Engineer: The target is a bacterial cytoplasmic protein: MDQQALIEAINQKMPFGKYAGLRLLELPEPYLVWFHSKGFPEGKLGQQLALIYEVKLNGLEGMLKPLLVPRTQG

The starting antibody Fv is: VH: EVQLVQSGAEVKKPGSSVKVSCKASGGTFNRYGISWVRQAPGQGLEWMGGIFSIYLTLNYAQKFQGRVTITADESTSTAYMELSSLRSEDTAVYYCARRKIGLFGLDSWGQGTLVTVSS VL: NFMLTQPHSVSESPGKTVTISCTRSSGSFHRNLVYWYQQRPGSAPTTVIYRANERPSGVPDRFSGSIDSSSNSASLTISGLKTEDEADYYCQSFDILSFNWVFGGGTKLTVL

The two are predicted to dock like this:
């Protein structure tokens, strides 16, 4: 995984479920823990969710927040 | 407890390739990542690349990009590292090591495989 | 892209305390990304500290770790030093942005 793939993963919007529309880095940790217990989806989204899960488990989201696309643009 | 068992020592000529195997005994790779770390004689540990987890794809250290290929066979619980275009400075002990989910470090190490590149 | 710098060697007498430093060249350490390995001559490395200060099962409590943010360094401390502690010690961290494991250069500990 390179830096561009990382930036894409954290900014990817959740396409379904209770938190649809949130960027993956913004998903609540309990939701990711639940998802891990059920198994992440196959494919790219599942890979991205698994990354965010590891990030949350280690308290690393603060290091990645600066890479989020700004919500308010001119 | 999982043990990592590597293939035996190899002597190679410059310009050739080597493929080292790493088998997990008593477990599988499907919930763990695997990394490859080498150590030249009298030198430190150098990360080459690895598979972070079954969900995440592999990454290579920039120094080895284009020369190293890391693969895994889940059915045999075996990972492989292939290093091509060998040079004398590639003479080293090559270790595989396991990453447990939740760690950004390595928790189990194979015994090492000596690869000697003889000019 | 950062480097980890360790002293080349340290020495101390049995029963004493030694501290091995690991200085990060740029950016700050995150405690959950700091690991230490012991390598005795002729052997594979073993993990002695994970997440800056946690010990794996079987590692004696005389091994401890810490981070000092003011010097941007991590430390491995071995108290009650024994001759069996004579080994090379490596710090390791992880670069989340490039997804790379980064090792320090290693420190040879001699117990005199």
């Amino acid at each position: 995984m390179d830096q561009q793939a990382l930036i894409e993963a954290i900014n990817q919007k959740m396409p379904f479920g209770k938190y649809a529309g949130l960027r993956l880095l913004e998903l609540p940790e309990p939701y990711l823990v639940w998802f891990h217990s059920k198994g992440f989806p196959e494919g790219k989204l599942g890979q991205q969710l698994a990354l965010i899960y590891e990030v949350k488990l280690n308290g690393l989201e603060g290091m990645l927040k600066p890479l989020l696309v700004p919500r308010t643009q001119g | 407890e999982v043990q990592l068992v590597q293939s035996g020592a190899e002597v190679k000529k410059p310009g050739s390739s080597v493929k080292v195997s790493c088998k997990a005994s008593g477990g599988t790779f499907n919930r763990y990542g695997i990394s490859w770390v080498r150590q030249a004689p009298g030198q430190g540990l150098e990360w080459m690349g690895g598979i972070f987890s079954i969900y995440l794809t592999l990454n290579y250290a920039q120094k080895f990009q284009g020369r190293v290929t890391i693969t895994a066979d889940e059915s045999t619980s075996t990972a492989y590292m292939e290093l091509s275009s060998l040079r004398s400075e590639d003479t080293a002990v090559y270790y595989c090591a396991r990453r447990k989910i939740g760690l950004f470090g390595l928790d189990s190490w194979g015994q090492g495989t000596l690869v000697t590149v003889s000019s | 892209n950062f480097m980890l710098t360790q002293p080349h060697s340290v020495s101390e007498s049995p029963g004493k305390t030694v501290t091995i430093s690991c200085t990060r060249s740029s950016g700050s350490f995150h405690r959950n990304l700091v690991y230490w390995y012991q390598q005795r001559p002729g052997s594979a490395p073993t993990t002695v500290i994970y997440r800056a200060n946690e010990r794996p099962s079987g590692v004696p409590d005389r091994f401890s770790g810490s981070i000092d943010s003011s010097s941007n360094s991590a430390s491995l401390t071995i108290s009650g030093l024994k001759t069996e502690d004579e080994a090379d010690y490596y710090c390791q961290s992880f670069d989340i942005l490039s997804f790379n494991w980064v090792f320090g250069g290693g420190t040879k500990l001699t117990v005199l």

Where do they meet?

Analyst: On a mostly helical surface, with polar E54 and N58 near hydrophobic F40, A50, L51 and L60, plus the N-terminal M1. Target residues have no prefix; H: and L: mark the antibody's heavy and light chains, each numbered sequentially. All structures and changes in binding here are predictions, not measurements.

Engineer: With the start as our template, what does H:N30S/H:R99P do?

Analyst: H:N30 has no stable contact, while H:R99 forms a salt bridge with E54. Predicted affinity decreases, and no reliable pose emerges. Losing the charge pair is the likelier cause, though proline could also distort CDR-H3.

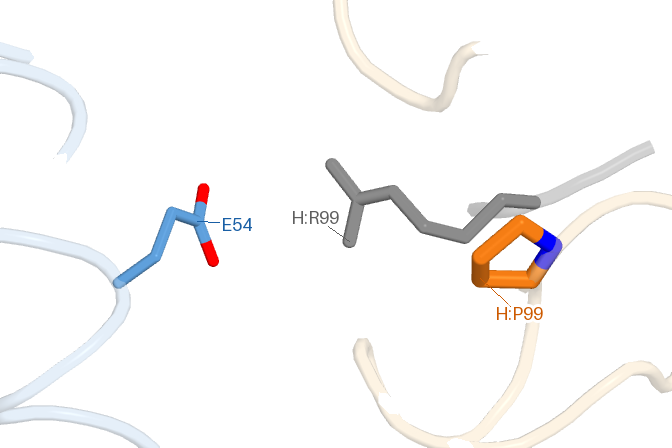
H:R99P beside E54, with the old side chain gray, the new one orange and target residues blue. Throughout, dashed lines are the polar contacts of just the one model drawn; the discussion ignores those that don't recur across predictions.

Engineer: And H:T57N/H:G102S?

Analyst: H:T57 grazes M1 and Q47; the H:G102 backbone hydrogen-bonds to E54 and N58. Computed binding goes down, and the antibody's placement is uncertain. A serine side chain may obstruct that close backbone approach.

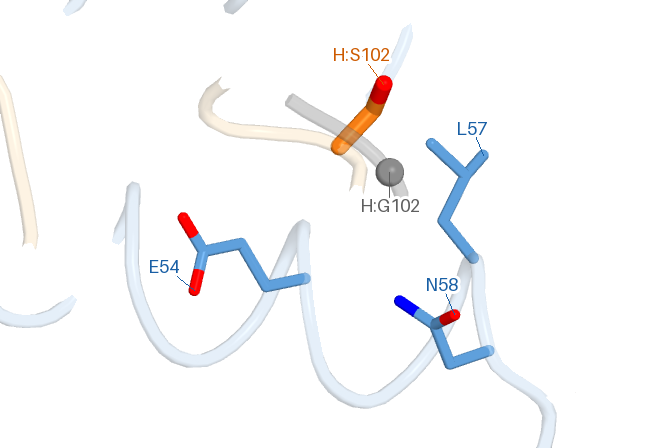
H:G102S with target E54, L57 and N58.

Engineer: What about L:E54N?

Analyst: This CDR-L2 glutamate has no lasting target contact. The mutation is predicted to be helpful and joins the template. Asparagine makes no lasting contact either, so the contacts don't explain the gain.

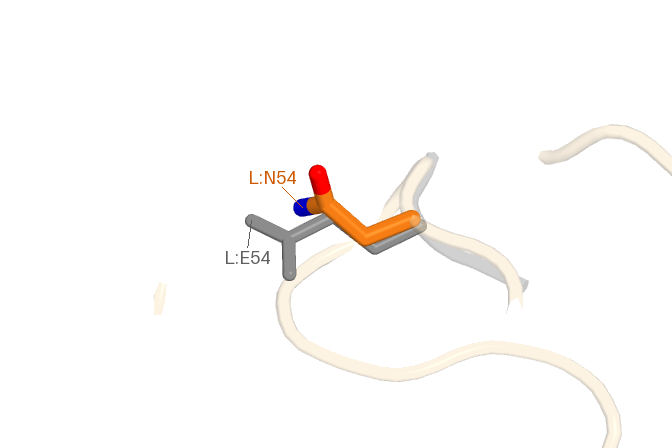
L:E54N, with no target residue close enough to draw.

Engineer: How does H:I101V/L:F99E fare?

Analyst: H:I101 rests on Y53, and L:F99 on M1 and L51. Predicted affinity decreases sharply, with no dependable pose. Putting a carboxylate against hydrophobic side chains is probably costly, although the shorter valine could contribute.

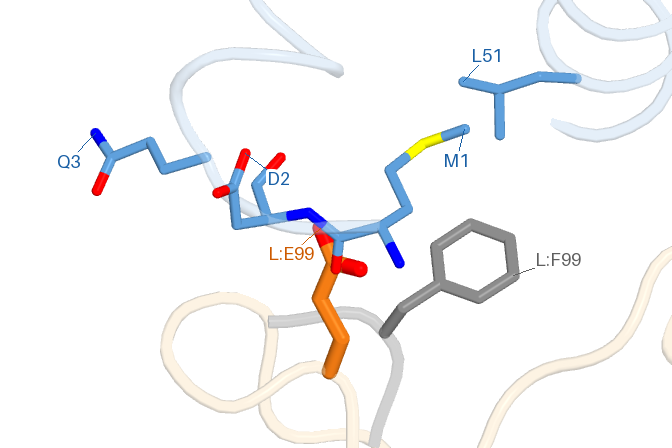
L:F99E laid onto the template's pose, with M1, D2, Q3 and L51.

Engineer: What happens with H:Y55Q/H:G102K?

Analyst: H:Y55 lies against F40, Q47 and A50, its backbone bonding to Q47; H:G102 bonds to E54 and N58. Computed binding goes far down. Glutamine touches only G46 and Q47, lysine meets L57 without glycine's hydrogen bonds, and H:F104 leaves E54. Both lost aromatic packing and crowding in CDR-H3 are plausible causes.

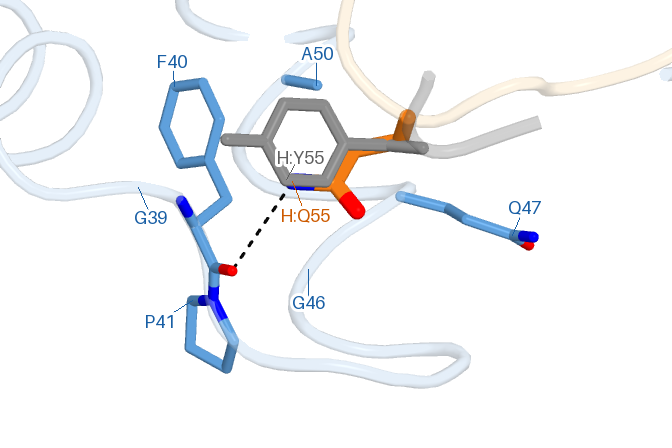
H:Y55Q with target F40, G46, Q47 and A50.

Engineer: And H:T57G/L:S98T?

Analyst: In this template H:T57 sits against M1, which L:S98 only brushes. Predicted affinity increases, and both mutations are carried forward. Glycine gives up M1, L:T98 still brushes it, and H:Y55 loses its bond to Q47, but H:L56 gains packing against A50 and E54. Glycine may let CDR-H2 settle differently, though neither mutation is tested alone.

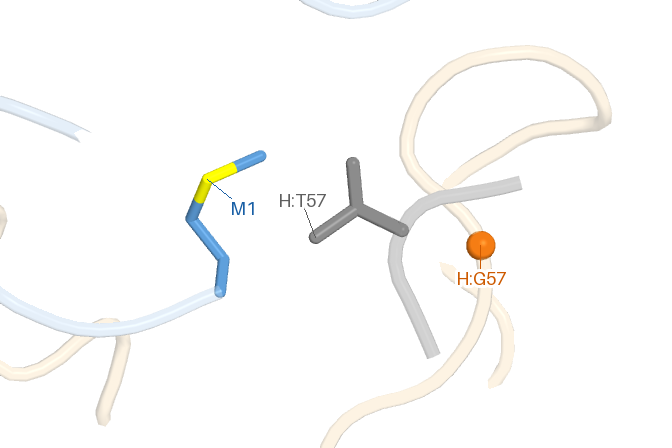
H:T57G near target M1.

Engineer: What does H:N59F do?

Analyst: H:N59 now just skims M1. Computed binding is about unchanged, so the template keeps asparagine. Phenylalanine packs against M1, but H:Y55 loses a hydrogen bond to the F40 backbone, and the two effects may cancel.

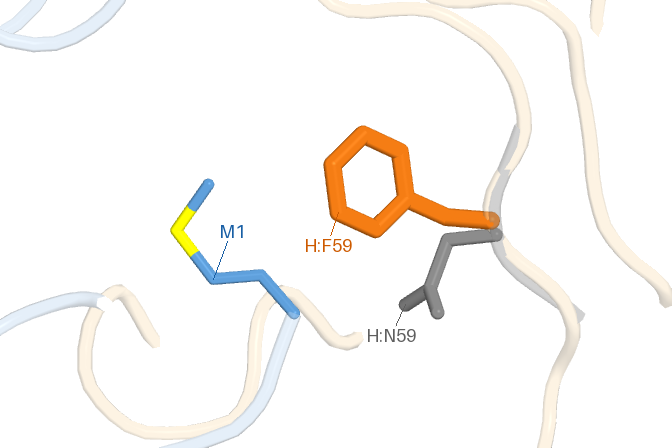
H:N59F beside target M1.

Engineer: How about H:G102H/L:R51S?

Analyst: H:G102 hydrogen-bonds to E54 and N58, and L:R51 also bonds to N58. By the model, this design is much less likely to bind. Histidine leans on L57, serine makes no stable contact, and those bonds vanish. Added packing on L60 and M63 apparently cannot compensate. Position H:102 seems to lack room for a side chain, though each replacement comes with another mutation.

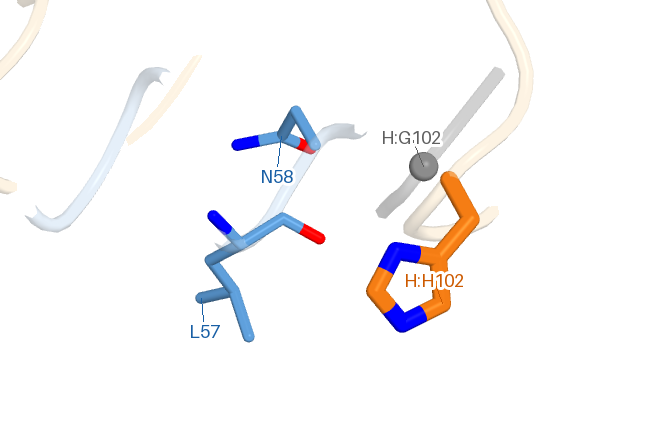
H:G102H near L57 and N58, with the old binder laid onto the new pose.

Engineer: And H:R99S/H:I101H?

Analyst: The arginine pairs with E54, and the isoleucine contacts Y53. Predicted affinity decreases steeply. Serine has no steady partner, histidine only grazes E54, and H:G102 loses its hydrogen bonds despite being unchanged. The salt bridge, the Y53 packing or both may hold this loop in position.

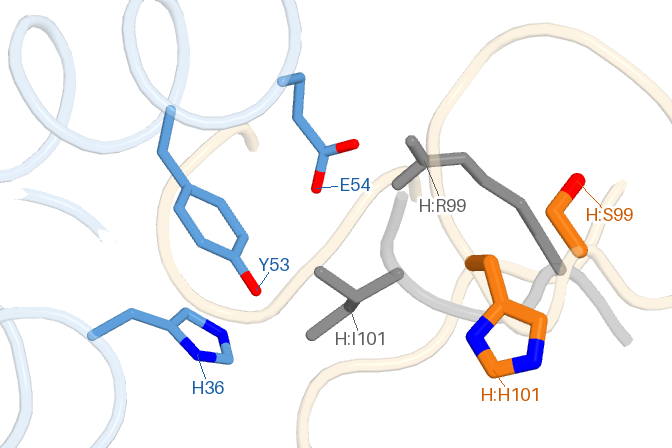
H:R99S/H:I101H with target H36, Y53 and E54.

Engineer: What comes of L:L33F/L:F99R?

Analyst: L:L33 touches L60, while L:F99 covers M1 and L51. The pair is predicted to be very harmful, leaving no trustworthy pose. Together with the glutamate design, this suggests that L:99 suits neither charge, though extra bulk at L:33 may also matter.

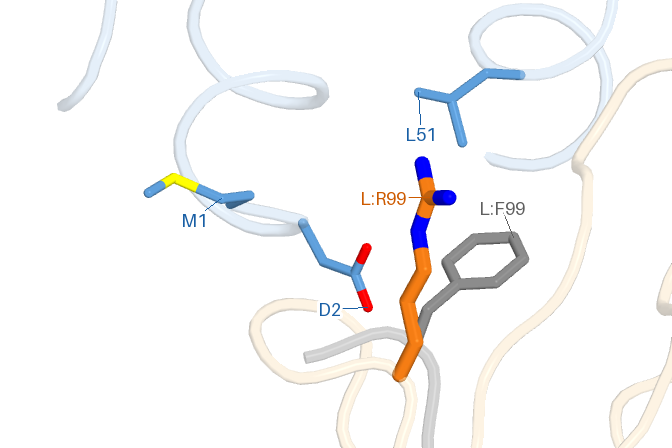
L:F99R with target M1, D2 and L51.

Engineer: What about H:I101L/L:H30G?

Analyst: H:I101 contacts Y53; L:H30 bonds to the G59 backbone and rests on L60. Computed binding goes down heavily. Leucine reaches Y53 and E54, but glycine keeps neither histidine contact. The pose shifts, taking H:Y55 off F40. L:H30 may help orient the antibody, or leucine's different branching may displace it.

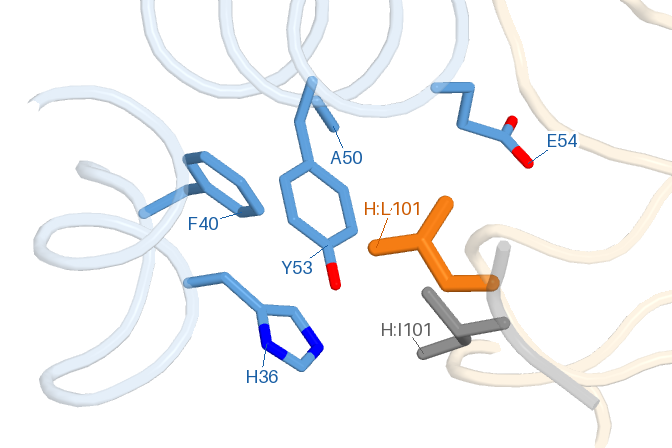
H:I101L with target H36, F40, A50, Y53 and E54.

Engineer: And L:L97M/L:W101M?

Analyst: L:L97 shares a backbone-to-backbone hydrogen bond with Q3; L:W101 has no persistent target contact. This design is more likely to bind, by the model, and becomes the template. L:M97 keeps the bond and packs against Q3, L6 and L67, L:I96 gains L6, and L:M101 stays off the target. Flexible methionine plausibly fits this hydrophobic patch better than branched leucine, though an indirect effect of L:W101M is possible.

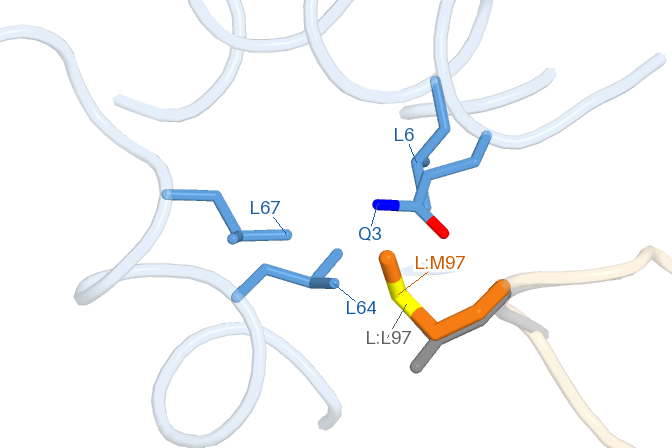
L:L97M with target Q3, L6, L64 and L67.

Engineer: How does H:F104Y fare?

Analyst: The phenylalanine ring lies against E54 and N58. Predicted affinity decreases greatly, and the complex cannot be placed with confidence. Tyrosine adds only a hydroxyl, so I infer that this group lacks either room or a hydrogen-bond partner.

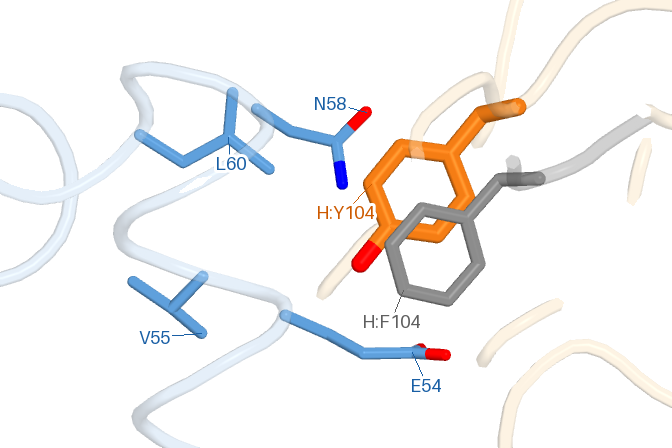
H:F104Y with target E54, V55, N58 and L60.

Engineer: What does L:R51N do?

Analyst: L:R51 hydrogen-bonds to N58. The mutation is predicted to be harmful. Asparagine scarcely reaches N58, and the bonds from L:N32 to N58 and from L:M97 to Q3 disappear. Although polar, it is probably too short.

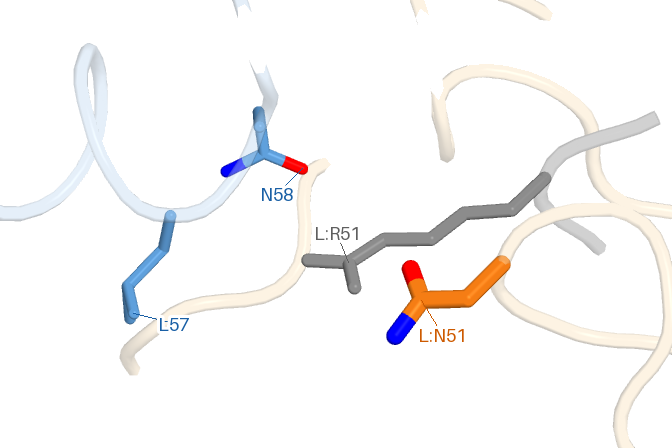
L:R51N near target L57 and N58.

Engineer: And L:N32A/L:M97S?

Analyst: L:N32 touches N58 and bonds to its backbone; L:M97 bonds to Q3 and contacts Q3, L6 and L67. Computed binding goes down sharply. Alanine keeps the N58 packing without the bond, while serine keeps Q3 but loses L6 and L67. Both losses may contribute.

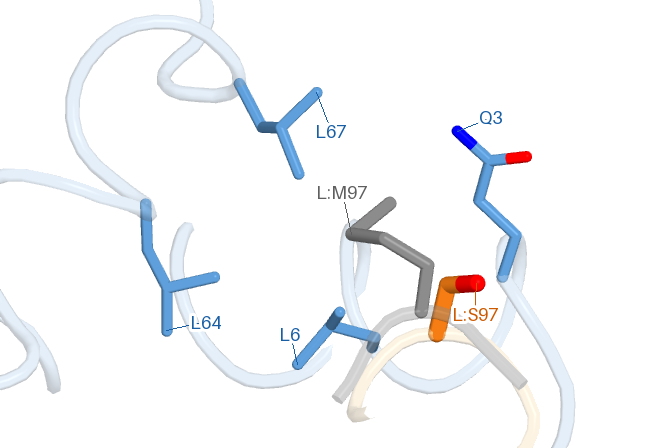
L:M97S with target Q3, L6, L64 and L67.

Engineer: What happens with L:R51M?

Analyst: This again replaces the arginine bonded to N58. Predicted affinity decreases. Methionine merely brushes L57, and L:H30 and L:N32 lose their bonds to the target backbone. Taken with asparagine, it suggests that the position needs both reach and a hydrogen-bond donor.

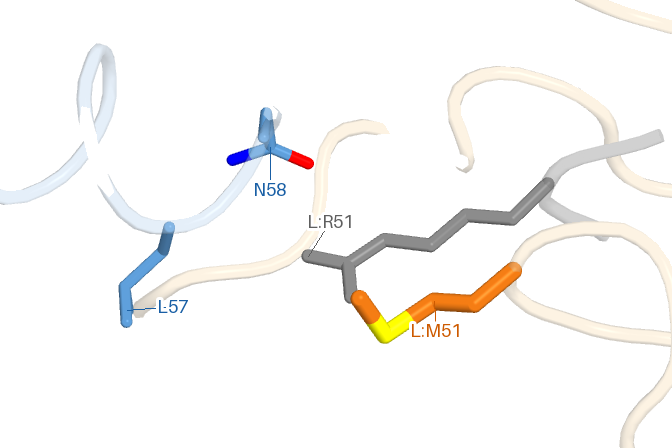
L:R51M near target L57 and N58.

Engineer: Which design ranks highest overall?

Analyst: The template carrying H:T57G/L:E54N/L:L97M/L:S98T/L:W101M. Its predicted affinity is far above the start's, and its interface is modelled with confidence. Its sequence is: VH: EVQLVQSGAEVKKPGSSVKVSCKASGGTFNRYGISWVRQAPGQGLEWMGGIFSIYLGLNYAQKFQGRVTITADESTSTAYMELSSLRSEDTAVYYCARRKIGLFGLDSWGQGTLVTVSS VL: NFMLTQPHSVSESPGKTVTISCTRSSGSFHRNLVYWYQQRPGSAPTTVIYRANNRPSGVPDRFSGSIDSSSNSASLTISGLKTEDEADYYCQSFDIMTFNMVFGGGTKLTVL

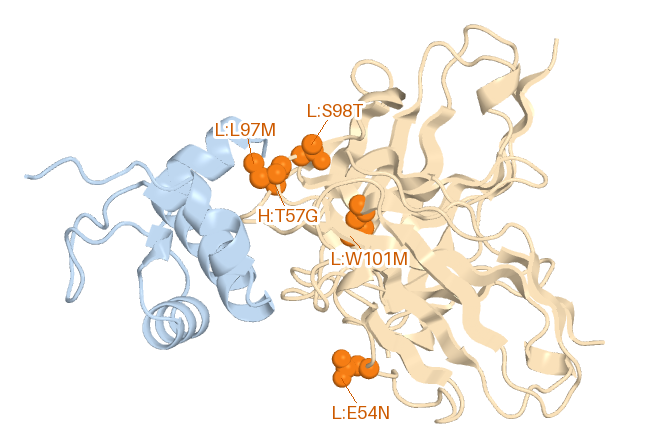
The whole final complex, with the target pale blue, the binder pale orange and side chains that differ from the start as orange spheres.

Engineer: What does this target want from a binder?

Analyst: The predictions favor a close fit around E54 and N58: a positive charge at H:R99, an unobstructed backbone at H:G102, a ring without a hydroxyl at H:F104, and a long hydrogen-bond donor at L:R51. Polar L:N32 and L:H30 add bonds to the target backbone at N58 and G59.

Around that center, they favor aromatic or aliphatic packing: H:Y55 on F40 and A50, H:L56 on A50 and L51, L:L33 on L60, L:F99 on M1 and L51, and a long, flexible L:M97 on L6 and L67. They disfavor side chains at H:102, charge at L:99, and trading the central hydrogen bonds for packing elsewhere. Among these preferences, those at H:104 and L:51 rest on single mutations; the others are inferred from paired mutations and modelled contacts.